Interviewer: One lysine on a helix of this archaeal TIGR00270 family protein sits within reach of two aspartates on our nanobody. Here are the sequences, each numbered sequentially rather than by an antibody scheme.

Target: MQIIKKITRHLYLIHMRCEVCGNDFPKLIRAEIEGAELMVCPECAKLGKTLRDLPEPASSTHVMKRVSAPRIEEPPELIEDFGTEVKRARERLGLTREELAKKIFEKESLLVRIENNAFEPEEKIIRKLEKVLGIKLTK

Starting nanobody: QVQLQESGGGLVQPGGSLRLSCAASGTTVGDYVMGWYRQAPGKERELVASIFIDGDTKYAESVEGRFTISRDNVKNTLYLQMNSLKPEDTAMYYCRDHLYDSWGQGTQVTVSS

The two are predicted to dock like this:
Amino acid sequence: MQIIKKITRHLYLIHMRCEVCGNDFPKLIRAEIEGAELMVCPECAKLGKTLRDLPEPASSTHVMKRVSAPRIEEPPELIEDFGTEVKRARERLGLTREELAKKIFEKESLLVRIENNAFEPEEKIIRKLEKVLGIKLTK
Amino acid sequence: QVQLQESGGGLVQPGGSLRLSCAASGTTVGDYVMGWYRQAPGKERELVASIFIDGDTKYAESVEGRFTISRDNVKNTLYLQMNSLKPEDTAMYYCRDHLYDSWGQGTQVTVSS
Repeated sequence: MQIIKKITRHLYLIHMRCEVCGNDFPKLIRAEIEGAELMVCPECAKLGKTLRDLPEPASSTHVMKRVSAPRIEEPPELIEDFGTEVKRARERLGLTREELAKKIFEKESLLVRIENNAFEPEEKIIRKLEKVLGIKLTK
Repeated sequence: QVQLQESGGGLVQPGGSLRLSCAASGTTVGDYVMGWYRQAPGKERELVASIFIDGDTKYAESVEGRFTISRDNVKNTLYLQMNSLKPEDTAMYYCRDHLYDSWGQGTQVTVSS
């Protein structure tokens, strides 16, 4: 299956992409950054703790390869009609859009777009909405 | 995982007061909006009071001025102080956390002379 947004390539044939900076490198290091194990370039590995230079699998054969592929963990997928759920929850809690926008430190105009399903918010904004409204917006 | 245990309900005369408590585990009070809901026999569950992460509160019009929601982050507990109780406040009261499909078993409040 070809997923246009996420393409996985094996490193034996091409360079691997650092999961933090997005650049391609011939070698990545497995590191833990902010609680996640990622394959990153040596410079980005400084942002966390290095677990090992190469996975020790048996793999097989040899050397590294593994790799990575851009991180395949997809972020949790937003529910369908996430904007409708945001609006419904905001109204049940008696909040205006202005009040909700202030609580998440965003402009009211962004909330209008989110509630109309016209803009897919970044994960940071999703988490703020979930905490402020007491709802779950990801599958 | 998340567990909520309500307590503090009971039988009280009109004009009386009760304080409900909701002890939480598996979640942290104060990290997300929480609220008290109630359901009278034959009616749908309704939101009574909410307390937001920033400490703001909102109340249903029918209880404004009589009920006060609060939290104690050290005890990980949500409270509802109910004063000037009326027979119309008779209901099962539930607390709710950020997992909106997670409810406790509720605590019964009965206001009757």

What surrounds that lysine?

Designer: It is the target's K103, paired with the binder's D54 and D56 in CDR2. Nearby, the target offers L93 and L95, an acidic E99, and a stretch from E130 to K136 that runs from helix into loop. Every structure and binding change here is computed from modelled interfaces, not measured.

Interviewer: Assume we swap Y to K at position 32, in CDR1. Is binding predicted to drop?

Designer: No, it's predicted to rise, and this becomes the baseline. Y32 rests against the target's K131, whereas K32 only grazes it, and the binder's L99 gains contact with target E130. The benefit may come from that CDR3 adjustment, since two lysines have no natural attraction.

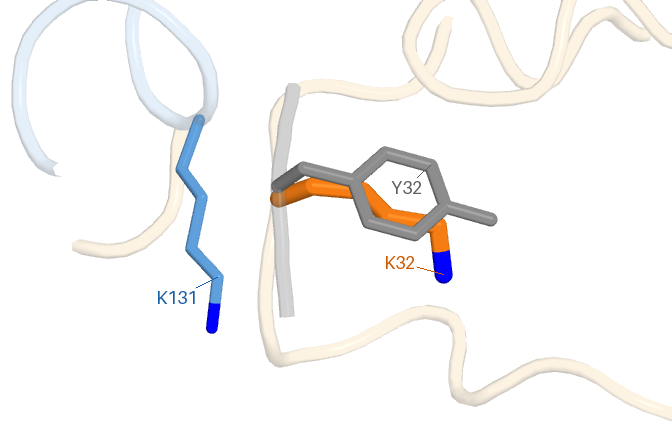
Y to K at position 32 beside target K131, with the old side chain gray, the new one orange and the target blue. In every panel, a dashed line is a polar contact in that particular model; the text goes by what most predictions agree on, which may be fewer bonds.

Interviewer: After V to G at position 33 and L to G at position 99, does the binder attach better?

Designer: No, it's predicted to attach far less well, with no dependable pose. V33 in CDR1 forms a backbone hydrogen bond with target K131 and nestles against V132 and L133, while L99 meets E130. Glycines remove that nonpolar bulk and may loosen both loops, though neither swap can be blamed alone.

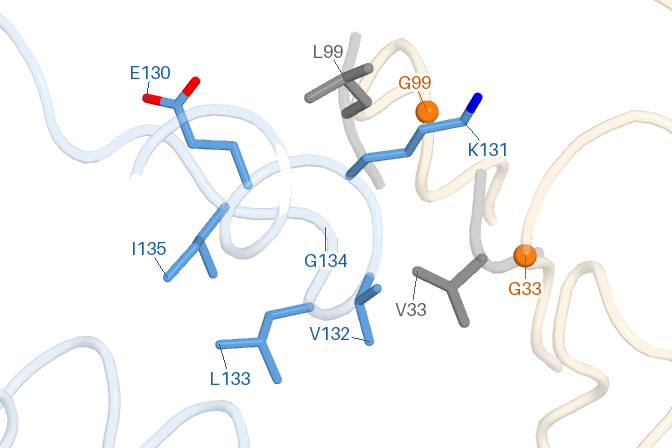
Glycine swaps at positions 33 and 99, with target residues E130 through I135.

Interviewer: Would you keep a variant with I to L at position 53 and D to N at position 54?

Designer: Drop it; predicted binding suffers badly, and the placement becomes uncertain. In CDR2, I53 leans on target K131 and D54 makes a salt bridge to K103. Asparagine lacks the charge and leucine branches differently, so either could matter.

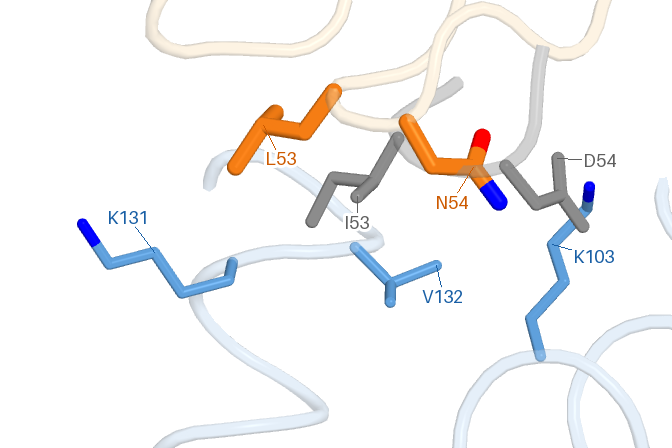
I to L at position 53 and D to N at position 54, with target K103, K131 and V132.

Interviewer: Claim: H to P at position 98, in CDR3, beats the baseline. Agree or disagree?

Designer: Agree, it's predicted to bind better, so we carry it forward with K32. Both residues lie against the target's G134, so contacts don't explain the gain. Proline may hold the loop in a useful shape.

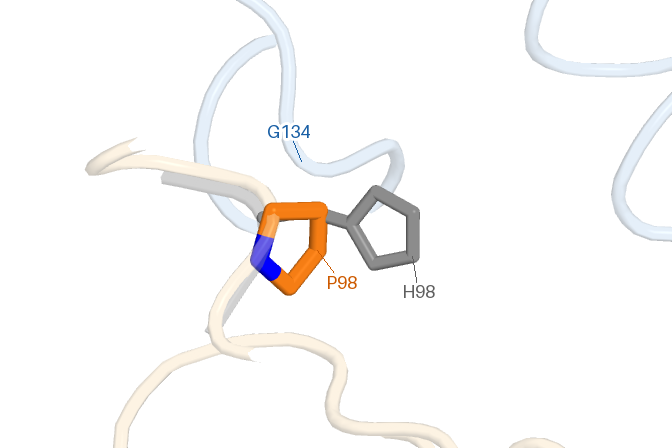
H to P at position 98, next to target G134.

Interviewer: Suppose we introduce K to W at position 58. Does predicted binding fall?

Designer: Yes, steeply, and no trustworthy pose emerges. K58 in CDR2 donates a hydrogen bond to the backbone of target G94 and pairs with target E99. Tryptophan cannot make that salt bridge, and its rigid ring probably suits the spot poorly.

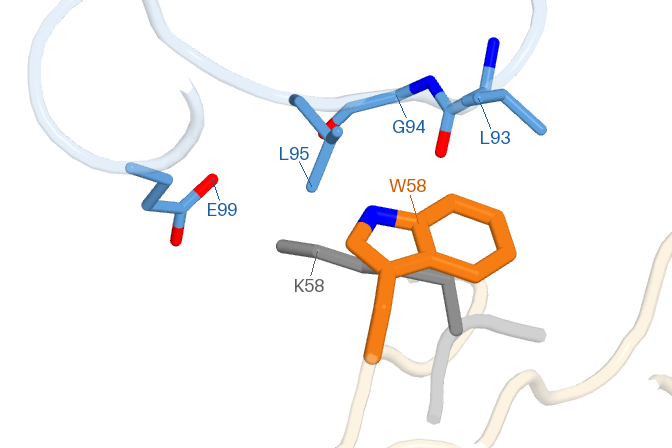
K to W at position 58, with target L93, G94, L95 and E99.

Interviewer: Does D to E at position 54 make the binder attach better?

Designer: No, attachment is predicted to be far weaker, without a reliable pose. Glutamate keeps the charge that pairs with target K103 but is one carbon longer. I infer that reach or loop geometry matters here, and charge alone is insufficient.

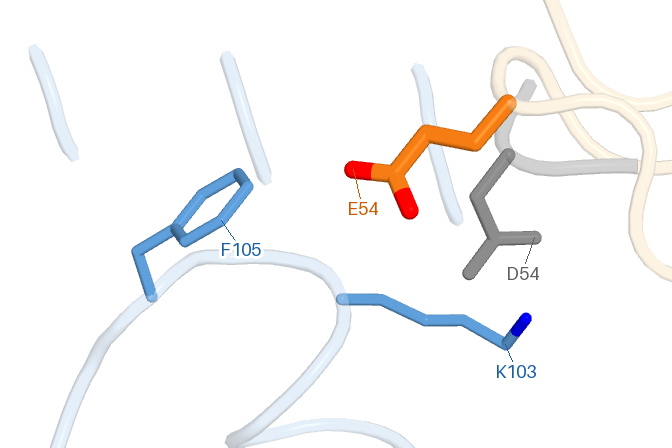
D to E at position 54, near target K103 and F105.

Interviewer: Keep or drop V to R at position 33?

Designer: Drop it; predicted binding is far worse, and the model cannot settle on a placement. Valine fits against the target's nonpolar V132 and L133. A long, charged arginine would plausibly crowd them and disturb the backbone bond to K131.

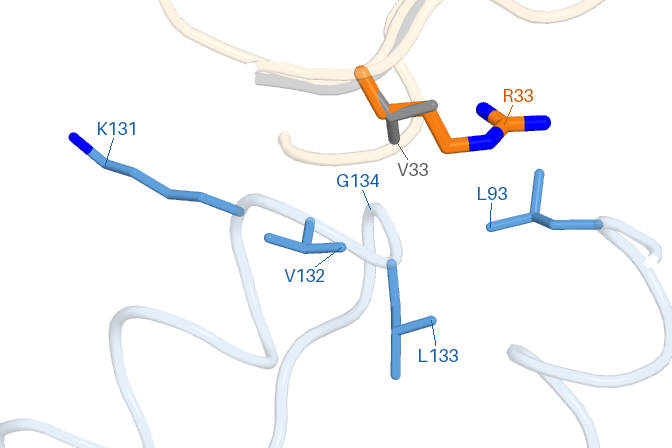
V to R at position 33, laid onto the earlier pose, with target L93 and K131 through G134.

Interviewer: Claim: F to W at position 52 with P to L at position 98 makes a better binder. Agreed?

Designer: Disagree; it's predicted to bind far worse, and its pose is doubtful. F52 in CDR2 sits against target L93, L95 and K103, where tryptophan may be too large. Leucine also removes the proline beside target G134, so the causes are entangled.

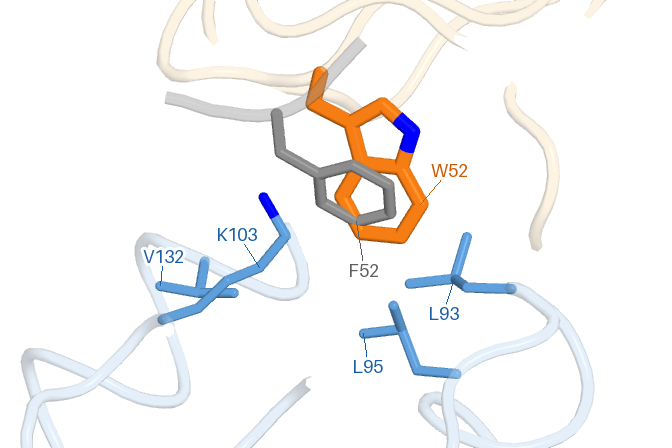
F to W at position 52, with target L93, L95, K103 and V132.

Interviewer: Assume K to Q at position 32 and D to W at position 54. Is a drop predicted?

Designer: Yes, a large one, with no convincing arrangement. In the baseline, K32 contacts target K131 and D54 pairs with K103. I suspect the bulky, uncharged tryptophan, given how even glutamate fares there, but the glutamine's part is unknown.

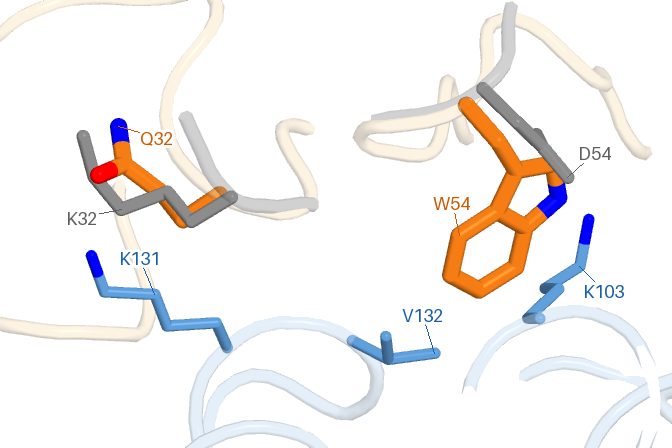
D to W at position 54 and K to Q at position 32, laid onto the earlier pose, with target K103, K131 and V132.

Interviewer: With D to N at position 56 and L to F at position 99, is attachment any better?

Designer: No, it's predicted to be much poorer, and the pose can't be trusted. Asparagine gives up the other salt bridge to target K103, while phenylalanine replaces a leucine touching target E130 and G134. The lost charge is a plausible cause, but this pair can't establish it.

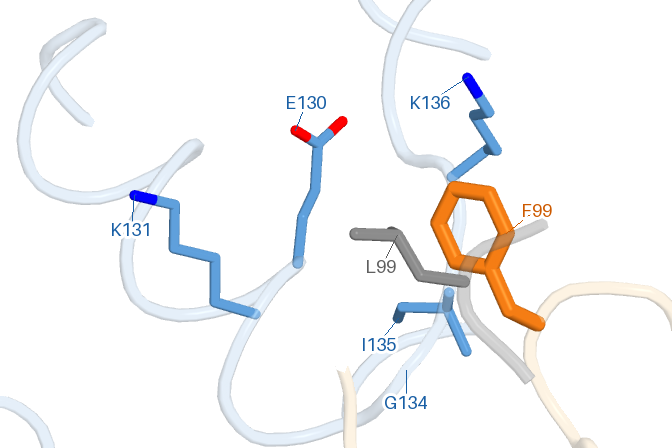
L to F at position 99, with target E130, K131, G134, I135 and K136.

Interviewer: Would you keep P to L at position 98 by itself?

Designer: Drop it; predicted binding is worse, and the binder shifts. Position 98 leaves target G134 for L93, V33 also meets L93, and L99 touches target A89 and hydrogen-bonds to R92 through a backbone group. Meanwhile K32 loses target K131, and V33 loses both its backbone bond and its contact with V132. The new contacts apparently don't make up for the old.

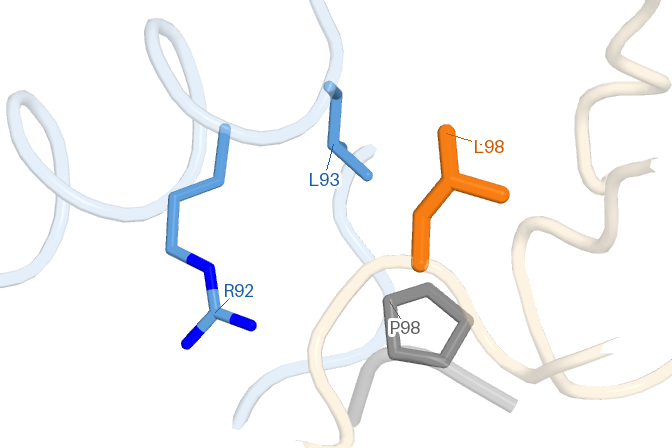
P to L at position 98, with the old binder laid onto the new pose, beside target R92 and L93.

Interviewer: Claim: D to F at position 54 improves on the baseline. Your view?

Designer: Disagree; it's predicted to bind far worse, with no credible pose. The ring offers no negative charge to target K103. Together with the glutamate result, that suggests this position needs both aspartate's charge and its short length.

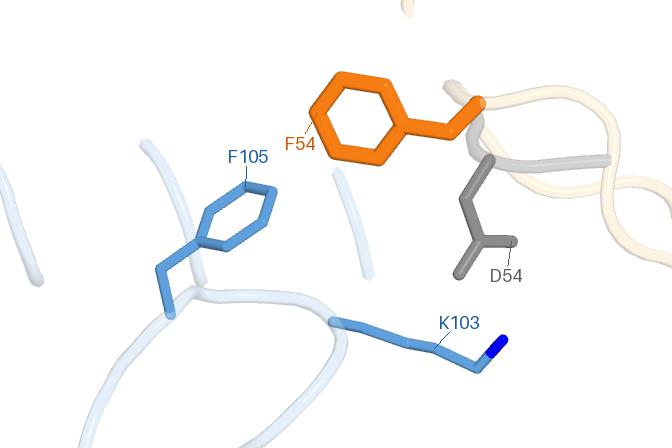
D to F at position 54, near target K103 and F105.

Interviewer: Take K to S at position 32 and L to Y at position 99. Is binding expected to drop?

Designer: No, it's expected to rise, giving a new baseline that retains P98. S32 still meets target K131. Y99 keeps leucine's contacts with target E130 and G134 and adds K131 and K136, while I53 picks up target V132. A broad ring with a polar tip may suit those long, charged side chains, though the two swaps arrive together.

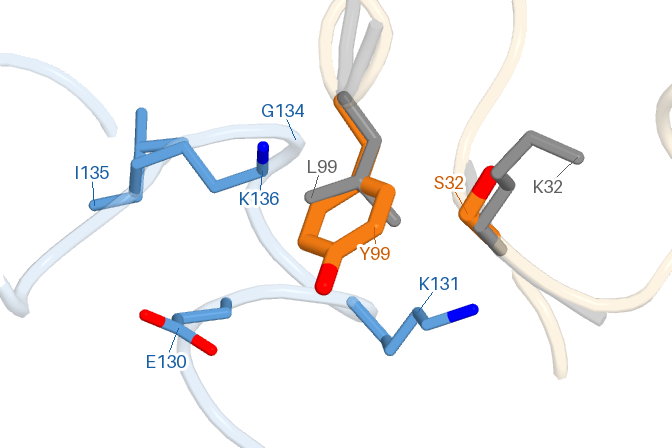
L to Y at position 99 and K to S at position 32, with target E130, K131, G134, I135 and K136.

Interviewer: After Y to L at position 99, leaving S32 in place, does it attach better?

Designer: No, it's predicted to attach far less well, so Y99 stays. Leucine touches target G134 and I135 but gives up E130, K131 and K136, and I53 loses V132. This isolates tyrosine's value alongside S32, without showing that serine itself helps.

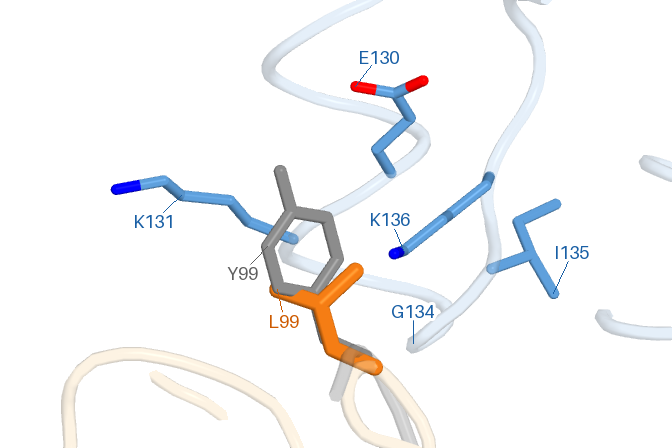
Y to L at position 99, with target E130, K131, G134, I135 and K136.

Interviewer: Keep or drop V to F at position 33 with S to F at position 50?

Designer: Drop it; predicted binding falls sharply, leaving the placement unresolved. V33 already fits against target V132 and L133, and S50 in CDR2 just brushes L93. Two rings may overfill the space, though either could be responsible.

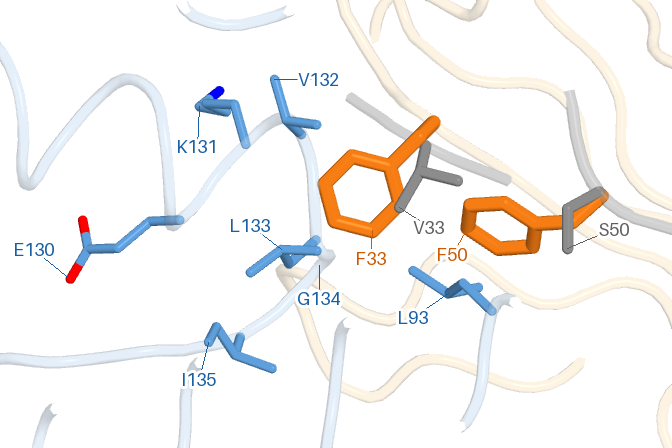
Phenylalanine swaps at positions 33 and 50, laid onto the earlier pose, with target L93 and E130 through I135.

Interviewer: Which design comes out best overall?

Designer: The one carrying S32, P98 and Y99, predicted to bind far better than the start, with a confidently modelled interface: QVQLQESGGGLVQPGGSLRLSCAASGTTVGDSVMGWYRQAPGKERELVASIFIDGDTKYAESVEGRFTISRDNVKNTLYLQMNSLKPEDTAMYYCRDPYYDSWGQGTQVTVSS

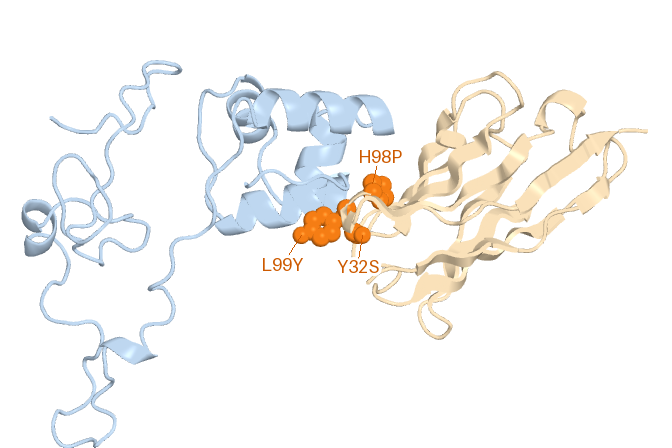
The final complex, target pale blue and binder pale orange, with side chains that differ from the start as orange spheres.

Interviewer: So what does this target want from a binder?

Designer: The predictions favor short acidic side chains, D54 and D56, around target K103, and K58 reaching target E99 and the G94 backbone. They retain nonpolar L47 from the framework and F52 against target L93, with I53 against K131 and V132. The evidence is firmer for D54 and K58, which are swapped singly.

Along the target's E130 to K136 stretch, they favor a compact V33 with its backbone bond, proline at 98 and tyrosine at 99, while position 32 can do without an aromatic ring. Avoid lengthening or neutralizing D54, putting tryptophan at 58 or arginine at 33, and trading the CDR3 proline or tyrosine for leucine.